A phenylalanine near the end of a helix is the most distinctive feature of this site. Its greasy ring lies open to a partner, and the chain then runs straight into an aspartate and a lysine. A binder here has to cover an oily surface and handle two opposite charges within a few residues.

The target is the Thoeris protein ThsB, a TIR-like domain-containing protein from Methanobacteriaceae, and the sequence shown may be one domain of it. Thoeris is a microbial defence system against viruses. The binder is a nanobody, a single antibody domain that grips mainly through three loops, CDR1 to CDR3. Structures and outcomes alike are computed here; nothing has been measured.

Target sequence: MLDLFPEENKTWKLFVSYPVDSQDYNTFMERLSTATEAFKWVDITDTGDNFSEKIADCDALIVLSGLWDSNKDKISEHINYAQTFDKAIIIIRPYGAEEIPLDLQEVATKVVGWNTACIVDAILIAINGEDYEFLM

Starting nanobody: QVQLQESGGGLVQAGGSLRLSCVASGRISSSTAMVWFRQAPGKERKFVAAIRGGRIAYAESVKGRFTISRDNAKNTVHLQMNSLKPEDTAVYYCHSSRRPGNERYWGKGTQVTVSS

Modelled complex:
Amino acid sequence: MLDLFPEENKTWKLFVSYPVDSQDYNTFMERLSTATEAFKWVDITDTGDNFSEKIADCDALIVLSGLWDSNKDKISEHINYAQTFDKAIIIIRPYGAEEIPLDLQEVATKVVGWNTACIVDAILIAINGEDYEFLM
Amino acid sequence: QVQLQESGGGLVQAGGSLRLSCVASGRISSSTAMVWFRQAPGKERKFVAAIRGGRIAYAESVKGRFTISRDNAKNTVHLQMNSLKPEDTAVYYCHSSRRPGNERYWGKGTQVTVSS
Repeated sequence: MLDLFPEENKTWKLFVSYPVDSQDYNTFMERLSTATEAFKWVDITDTGDNFSEKIADCDALIVLSGLWDSNKDKISEHINYAQTFDKAIIIIRPYGAEEIPLDLQEVATKVVGWNTACIVDAILIAINGEDYEFLM
Repeated sequence: QVQLQESGGGLVQAGGSLRLSCVASGRISSSTAMVWFRQAPGKERKFVAAIRGGRIAYAESVKGRFTISRDNAKNTVHLQMNSLKPEDTAVYYCHSSRRPGNERYWGKGTQVTVSS
């Protein structure tokens, strides 16, 4: 029988798809730092030789879609590994945009804007499934 | 509940071949990710190869030498390892994961030793 209660002390491992020193990356990290204390997370992003290991180990891949146009090759590589490992793929929309590129729409588990609570909900639902909502 | 059992490990000379198998004892769909990892003595566990449906991925260090395949009828995943090198010496682990639900299962591992 599957455990219907999520692990209370789970620290969620997030891999943020490239580049990690961007304005959008820093904003994403700031937003998550203000998330509810019940949402525990760690950034395991590593763009070095071990990126595939980190994606294999992550709970979710985060794609900041505002960075897509300038980073398609690297982000696509990360997405391909995430799809092979069956990882949740959360796409964050650019500020003020209602749409994301079709290539990202086709791979997204969830698409969400920059609201912190919505980001946390999208991550948890993408990892655990739609039924997770009923436990929150 | 899924239990994973690896087999096919052993001692082989450099340049030789081995074929590992991982049999799952529970329901595993073709959409479930099946992954081989390996752990050398004193080192962290490393990704080797993965298969999910029609998608396959390999670690750079094994591309062209290793081949992963799946036999859904027998609920089994294979790793064909050719042109083996001493640096391939490790315990090889079979791993399955399923989303949603974040279910993850590990086998107990099978030792591969490649002599120079």

Numbering is sequential along each chain, not an antibody scheme. The phenylalanine is target Phe85, followed by Asp86 and Lys87. In the starting model, the binder's Ala33, Val35, Phe47 and Ala50 pack against Phe85. Its Arg52 and Arg99 both form salt bridges with Asp86, and its Arg55 hydrogen-bonds to target Gln83. Each trial below changes the best design so far, called the parent sequence.

### Trial 1: Ser97→Pro/Pro100→Gln

Scored Ser97→Pro/Pro100→Gln. Verdict: a large predicted loss, so the parent sequence stays. Both residues are in CDR3. Ser97 makes only slight contact with target Phe85, while Pro100 packs on Gly129. The variant's model has no trustworthy placement on the target, so the new contacts can't be read. Proline stiffens a backbone, and a reshaped CDR3 may be part of the problem.

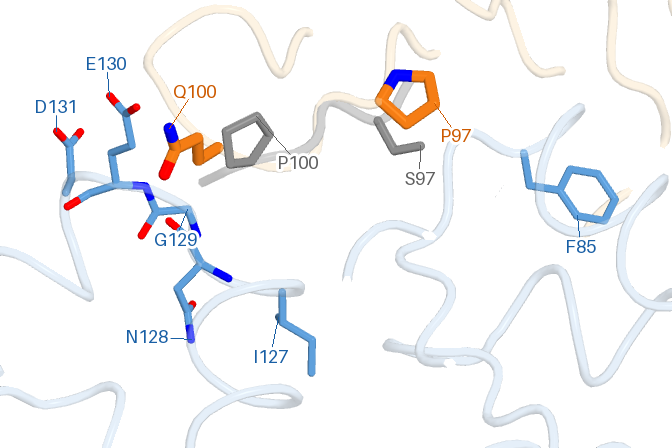
Close-up of Ser97→Pro and Pro100→Gln near target residues including Phe85, Ile127 and Gly129, with old side chains in gray, new ones in orange and the target's residues in blue. In every panel, a dashed line is a polar contact in that particular model; only those that persist from model to model count as bonds in the text.

### Trial 2: Ala33→Trp/Ile56→Leu

The predicted grip of the Ala33→Trp/Ile56→Leu variant on the target loosens sharply, and neither mutation is kept. Ala33, in CDR1, packs directly on target Phe85. Ile56, in CDR2, just grazes Thr84. Again the model doesn't settle into a reliable position. Tryptophan is far bulkier than alanine, so there may be no room for it against Phe85.

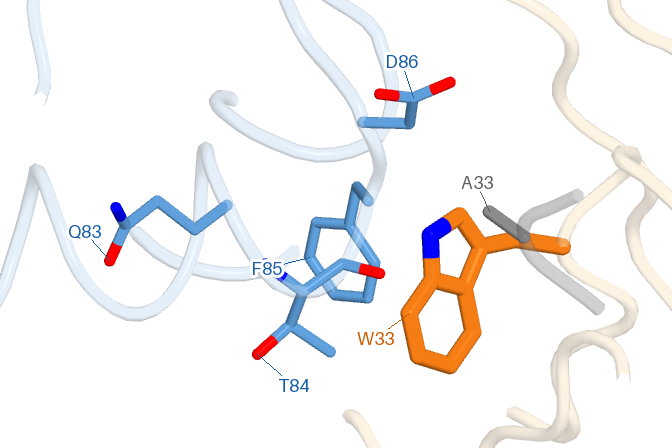
Close-up of Ala33→Trp, with target Gln83, Thr84, Phe85 and Asp86.

### Trial 3: Ala50→Thr/Glu103→Trp

The predicted binding outcome for Ala50→Thr/Glu103→Trp, with the parent sequence as the point of comparison, is a large loss. The parent sequence is unchanged. Ala50, in CDR2, packs on target Phe85; Glu103, in CDR3, has no lasting contact with the target. With no dependable model of the variant, the two effects can't be separated. Threonine does bring bulk and a polar group to an oily contact, which may hurt.

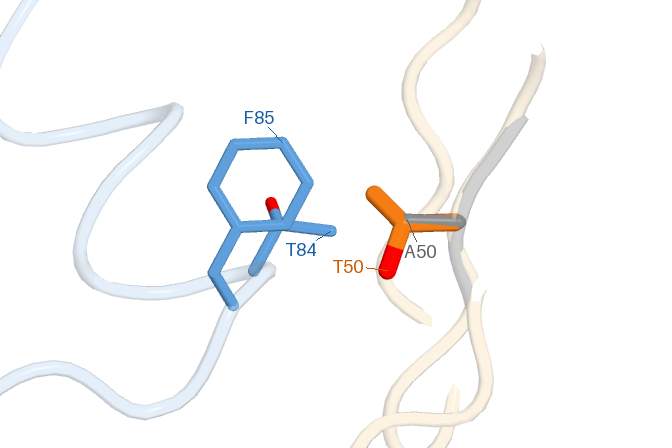
Ala50→Thr laid onto the earlier design's pose, beside target Thr84 and Phe85.

### Trial 4: Pro100→Ala/Arg104→Lys

Here's the takeaway for Pro100→Ala/Arg104→Lys: predicted binding holds steady, and the parent sequence stays. In CDR3, Ala100 loses proline's packing on target Gly129. Arg104 had a salt bridge with Asp59 and a side-chain hydrogen bond to the backbone of Cys58; Lys104 shows neither, and sits near the like charge of Lys10. Nearby, Gly101 and Asn102 also lose contacts. The contacts alone would suggest a loss, so they don't explain the steady result.

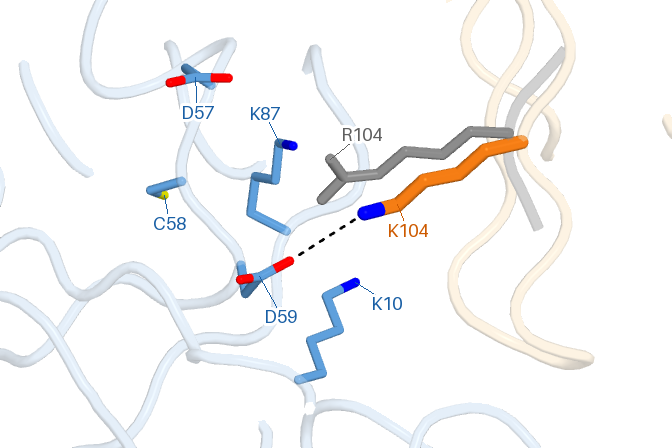
Close-up of Arg104→Lys, with target Lys10, Asp57, Cys58, Asp59 and Lys87.

### Trial 5: Ala33→Ser

Scored Ala33→Ser. Verdict: neutral by prediction, so the mutation isn't carried forward. Ser33 still packs on target Phe85, and its side chain adds a hydrogen bond to the backbone of Thr84. Elsewhere, Arg104 loses its hydrogen bond to the backbone of Cys58. Serine is nearly as small as alanine, which probably lets it fit the same space.

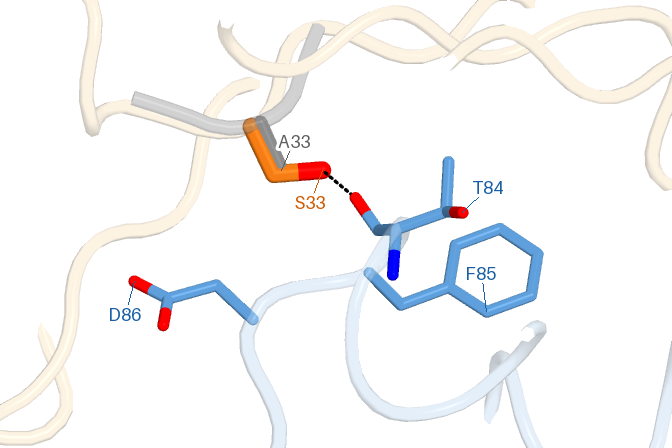
Close-up of Ala33→Ser, with target Thr84, Phe85 and Asp86.

### Trial 6: Glu103→Pro

The predicted grip of the Glu103→Pro variant on the target loosens sharply, and the parent sequence stands. Glu103 has no lasting contact to lose, and the variant has no reliable placement to inspect, so contacts can't account for the drop. Proline restricts the backbone, and the likeliest reading is an indirect effect on the shape of CDR3.

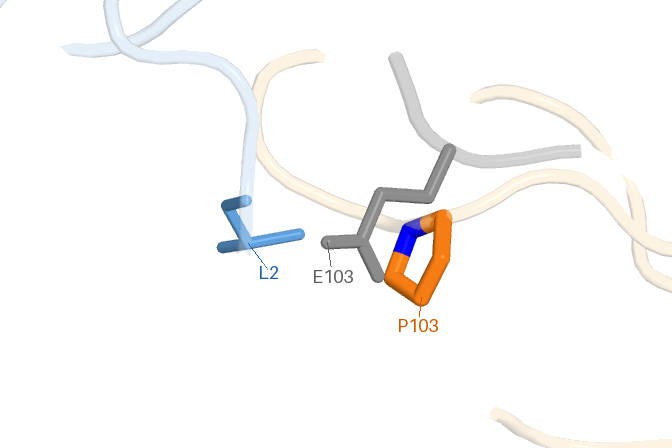
Glu103→Pro laid onto the earlier design's pose, with target Leu2.

### Trial 7: Arg52→Gln

The predicted binding outcome for Arg52→Gln, with the parent sequence as the point of comparison, is a loss, and the mutation is dropped. In CDR2, Arg52 forms a salt bridge with target Asp86, hydrogen-bonds to the backbone of Gln83 and packs on Thr84. Gln52 keeps only a hydrogen bond and packing with Asp86. Ala50 also loses its packing on Phe85, and Arg55 its contacts with Gln83. New contacts from the binder's Glu44 to target Asn50 don't make up for this. Glutamine has no charge to pair with Asp86, which likely matters most.

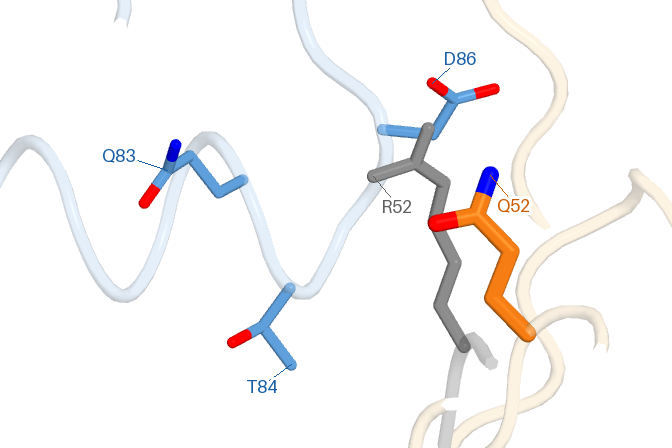
Close-up of Arg52→Gln, with target Gln83, Thr84 and Asp86.

### Trial 8: Arg99→Asn/Pro100→Gln

Here's the takeaway for Arg99→Asn/Pro100→Gln: predicted binding deteriorates, and the parent sequence stays. Arg99, in CDR3, has a salt bridge with target Asp86 and packs on Lys87, Ala88 and Ile127. Asn99 keeps its backbone hydrogen bond to Asp86 and a side-chain one to the backbone of Ala126, but loses the salt bridge and some of the packing. Gln100 finds no lasting contact. The missing charge at position 99 is a plausible cause, though the mutations came together.

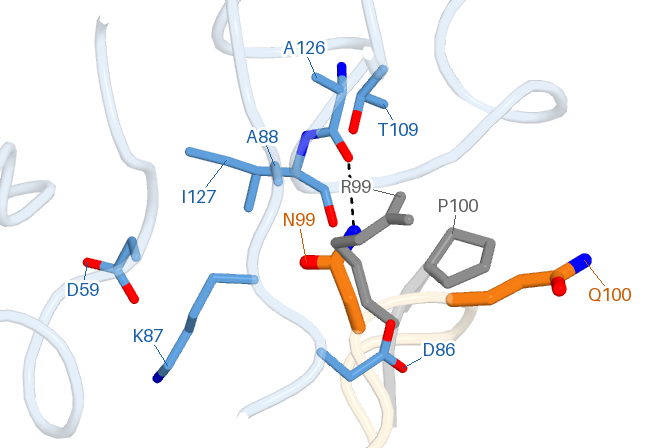
Close-up of Arg99→Asn and Pro100→Gln, with target residues including Asp86, Lys87, Ala88, Ala126 and Ile127.

### Trial 9: Tyr58→Phe/Arg104→Lys

Scored Tyr58→Phe/Arg104→Lys. Verdict: a predicted gain. Both mutations are carried forward into a new parent sequence. In CDR2, Tyr58 only brushed target Tyr81; Phe58 makes a hydrogen bond to it through its own backbone. This time Lys104 keeps the salt bridge with Asp59, and Arg99 adds a side-chain hydrogen bond to the backbone of Asp86. Lysine preserves arginine's positive charge, which may be why the swap is tolerated. The pair shares the credit.

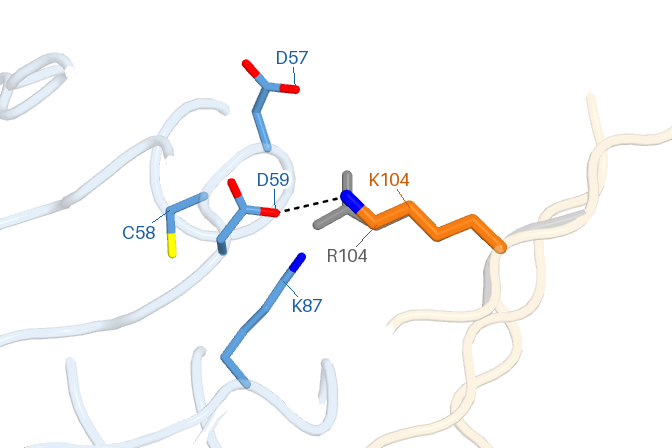
Close-up of Arg104→Lys, with target Asp57, Cys58, Asp59 and Lys87.

### Trial 10: Ser97→Phe/Pro100→Leu

The predicted grip of the Ser97→Phe/Pro100→Leu variant on the target tightens, and both mutations join the parent sequence. Phe97 now packs on target Asp86 and Lys87, where Ser97 had touched little. Leu100 makes only light contact around Asn128 and Gly129. Arg99 gains packing on Asp86, while Gly101 loses a backbone hydrogen bond to Ile127. The larger surface of Phe97 probably helps, but the trial doesn't isolate it from Leu100.

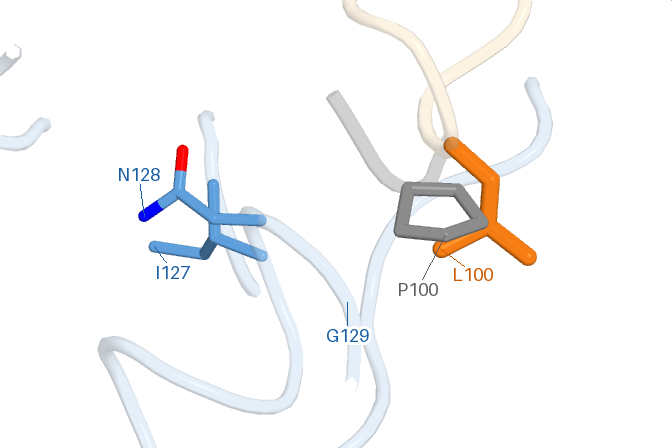
Close-up of Pro100→Leu, with target Ile127, Asn128 and Gly129.

### Trial 11: Phe97→Leu/Gly101→Arg

The predicted binding outcome for Phe97→Leu/Gly101→Arg, with the parent sequence as the point of comparison, is a large loss. Phe97 and Gly101 stay. Leu97 trades firm packing on target Asp86 and Lys87 for slight contact with Phe85 and Asp86, and Arg101 reaches nothing lasting. The backbone hydrogen bonds from Phe47 to Glu53 and from Phe58 to Tyr81 also vanish. Leucine's smaller, non-aromatic side chain may cover too little here, though Arg101 could share the blame.

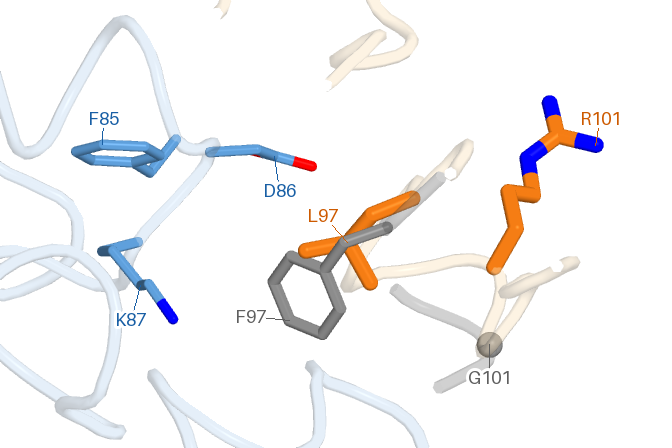
Close-up of Phe97→Leu and Gly101→Arg, with target Phe85, Asp86 and Lys87.

### Trial 12: Ala33→Ile/Arg55→Ser

Here's the takeaway for Ala33→Ile/Arg55→Ser: predicted binding deteriorates badly, and the parent sequence stays. Ala33 packs on target Phe85. Arg55, in CDR2, hydrogen-bonds to Gln83 and packs on Gln83 and Thr84. The variant yields no dependable model, so the damage can't be assigned to either mutation. Serine is much shorter than arginine and may not reach the same partners.

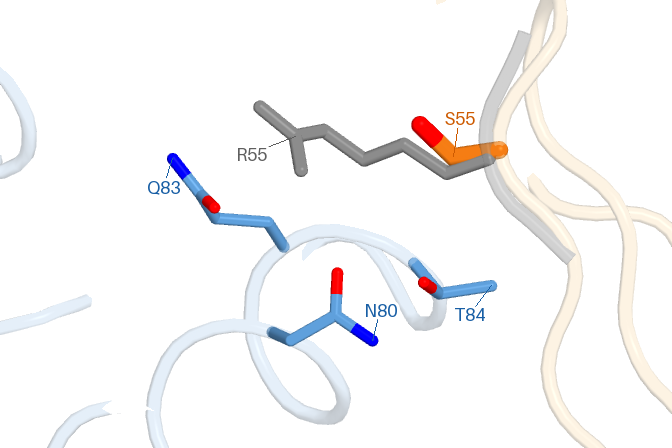
Arg55→Ser laid onto the earlier design's pose, with target Asn80, Gln83 and Thr84.

### Trial 13: Ala59→Ser/Phe97→Arg

Scored Ala59→Ser/Phe97→Arg. Verdict: a predicted loss, and neither mutation is kept. Ser59, in CDR2, still just touches target Glu53. Arg97's side chain hydrogen-bonds to the backbone of Phe85 and Asp86, but it also sits near the like charge of Lys87. Meanwhile Arg99 loses its salt bridge with Asp86. A second arginine beside Lys87 is probably unwelcome, despite its new hydrogen bonds.

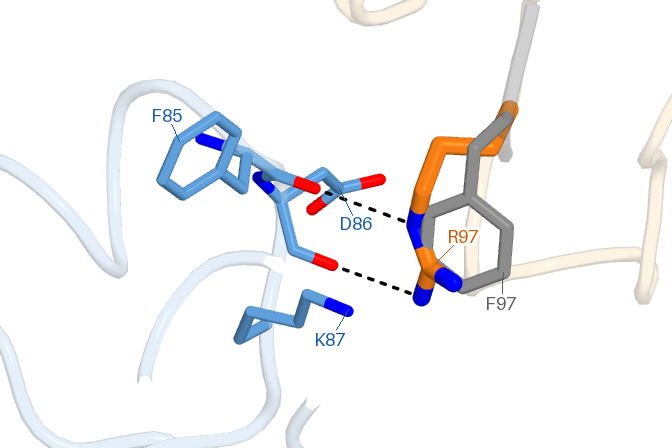
Close-up of Phe97→Arg, with target Phe85, Asp86 and Lys87.

### Trial 14: Ala59→His/Arg99→Phe

The predicted grip of the Ala59→His/Arg99→Phe variant on the target loosens sharply, leaving the parent sequence as it was. Ala59 makes only slight contact with target Ser52 and Glu53. Arg99 does far more: a salt bridge with Asp86, hydrogen bonds to the backbone of Asp86 and Ala126, and packing on Lys87, Ala88 and Ile127. The variant has no trustworthy placement. Phenylalanine can't supply the charge that pairs with Asp86, a likely factor, though His59 may contribute.

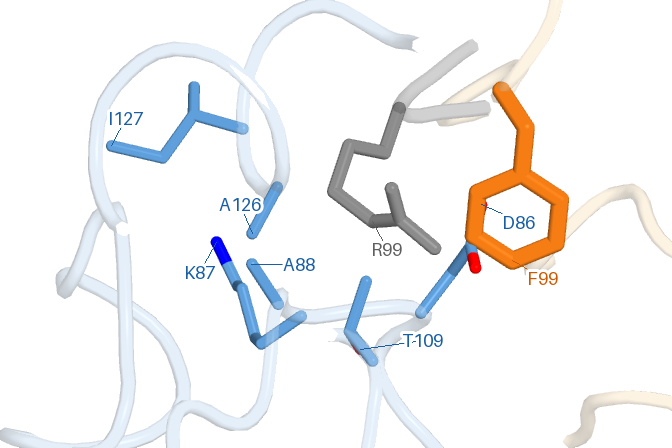
Arg99→Phe laid onto the earlier design's pose, with target residues including Asp86, Lys87, Ala126 and Ile127.

### Trial 15: Ala57→Val

The predicted binding outcome for Ala57→Val, with the parent sequence as the point of comparison, is a gain, and the mutation is carried forward. In CDR2, Ala57 packs on target Tyr81 and Thr84. Val57 keeps both and adds Asn80, while Phe47 also packs on Tyr81. Valine's slightly larger oily side chain probably fills the space better, and as the only mutation here it earns the credit.

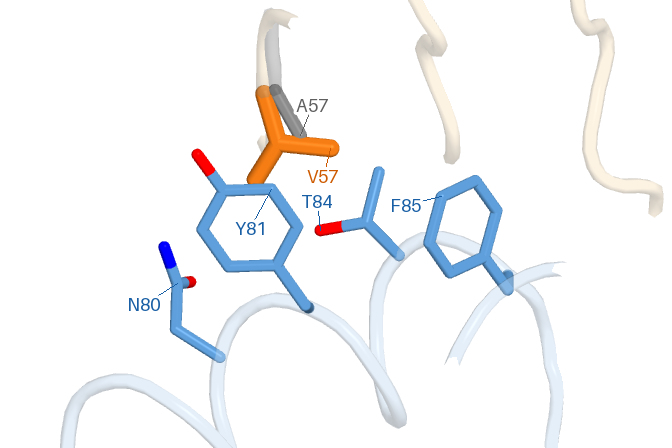
Close-up of Ala57→Val, with target Asn80, Tyr81, Thr84 and Phe85.

### The best design

The parent sequence after Ala57→Val is the overall best, with a large predicted improvement over the start. It carries Ala57→Val, Tyr58→Phe, Ser97→Phe, Pro100→Leu and Arg104→Lys.

Final nanobody: QVQLQESGGGLVQAGGSLRLSCVASGRISSSTAMVWFRQAPGKERKFVAAIRGGRIVFAESVKGRFTISRDNAKNTVHLQMNSLKPEDTAVYYCHSFRRLGNEKYWGKGTQVTVSS

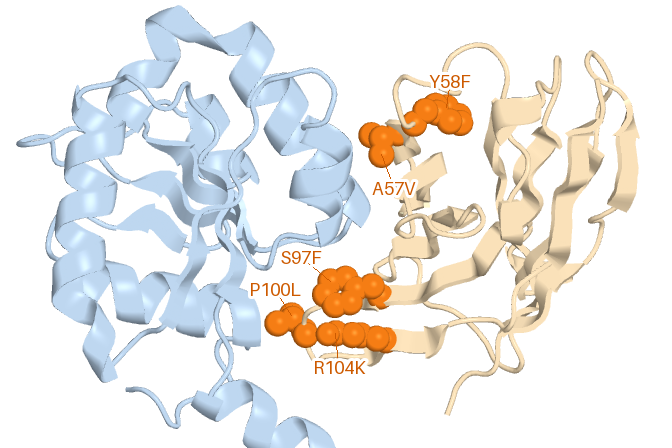
The whole final complex, with the target in pale blue, the binder in pale orange and the side chains that differ from the start as orange spheres.

### What this target wants from a binder

The predictions favor a snug, oily surface over target Phe85, flanked by positive charge for Asp86. Keep position 33 small: serine is tolerated, while tryptophan and isoleucine both appear in large losses, each with a partner mutation. Alanine at 50 also looks worth keeping, though threonine was tried only alongside another change.

Keep arginine at 52 and 99 to pair with Asp86. Glutamine at 52 is predicted to hurt on its own; asparagine and phenylalanine at 99 fare badly in company. Arg55 looks useful for Gln83, with the same caution.

Position 57 favors valine over alanine against Asn80, Tyr81 and Thr84, the clearest single gain. Position 97 seems to want an aromatic ring over Asp86 and Lys87, since proline, leucine and arginine all sit in losing pairs. Phenylalanine at 58 and lysine at 104 belong to a winning pair, as does leucine at 100.

Avoid proline at 103, even though that residue touches nothing lasting, and be wary of extra positive charge near Lys87.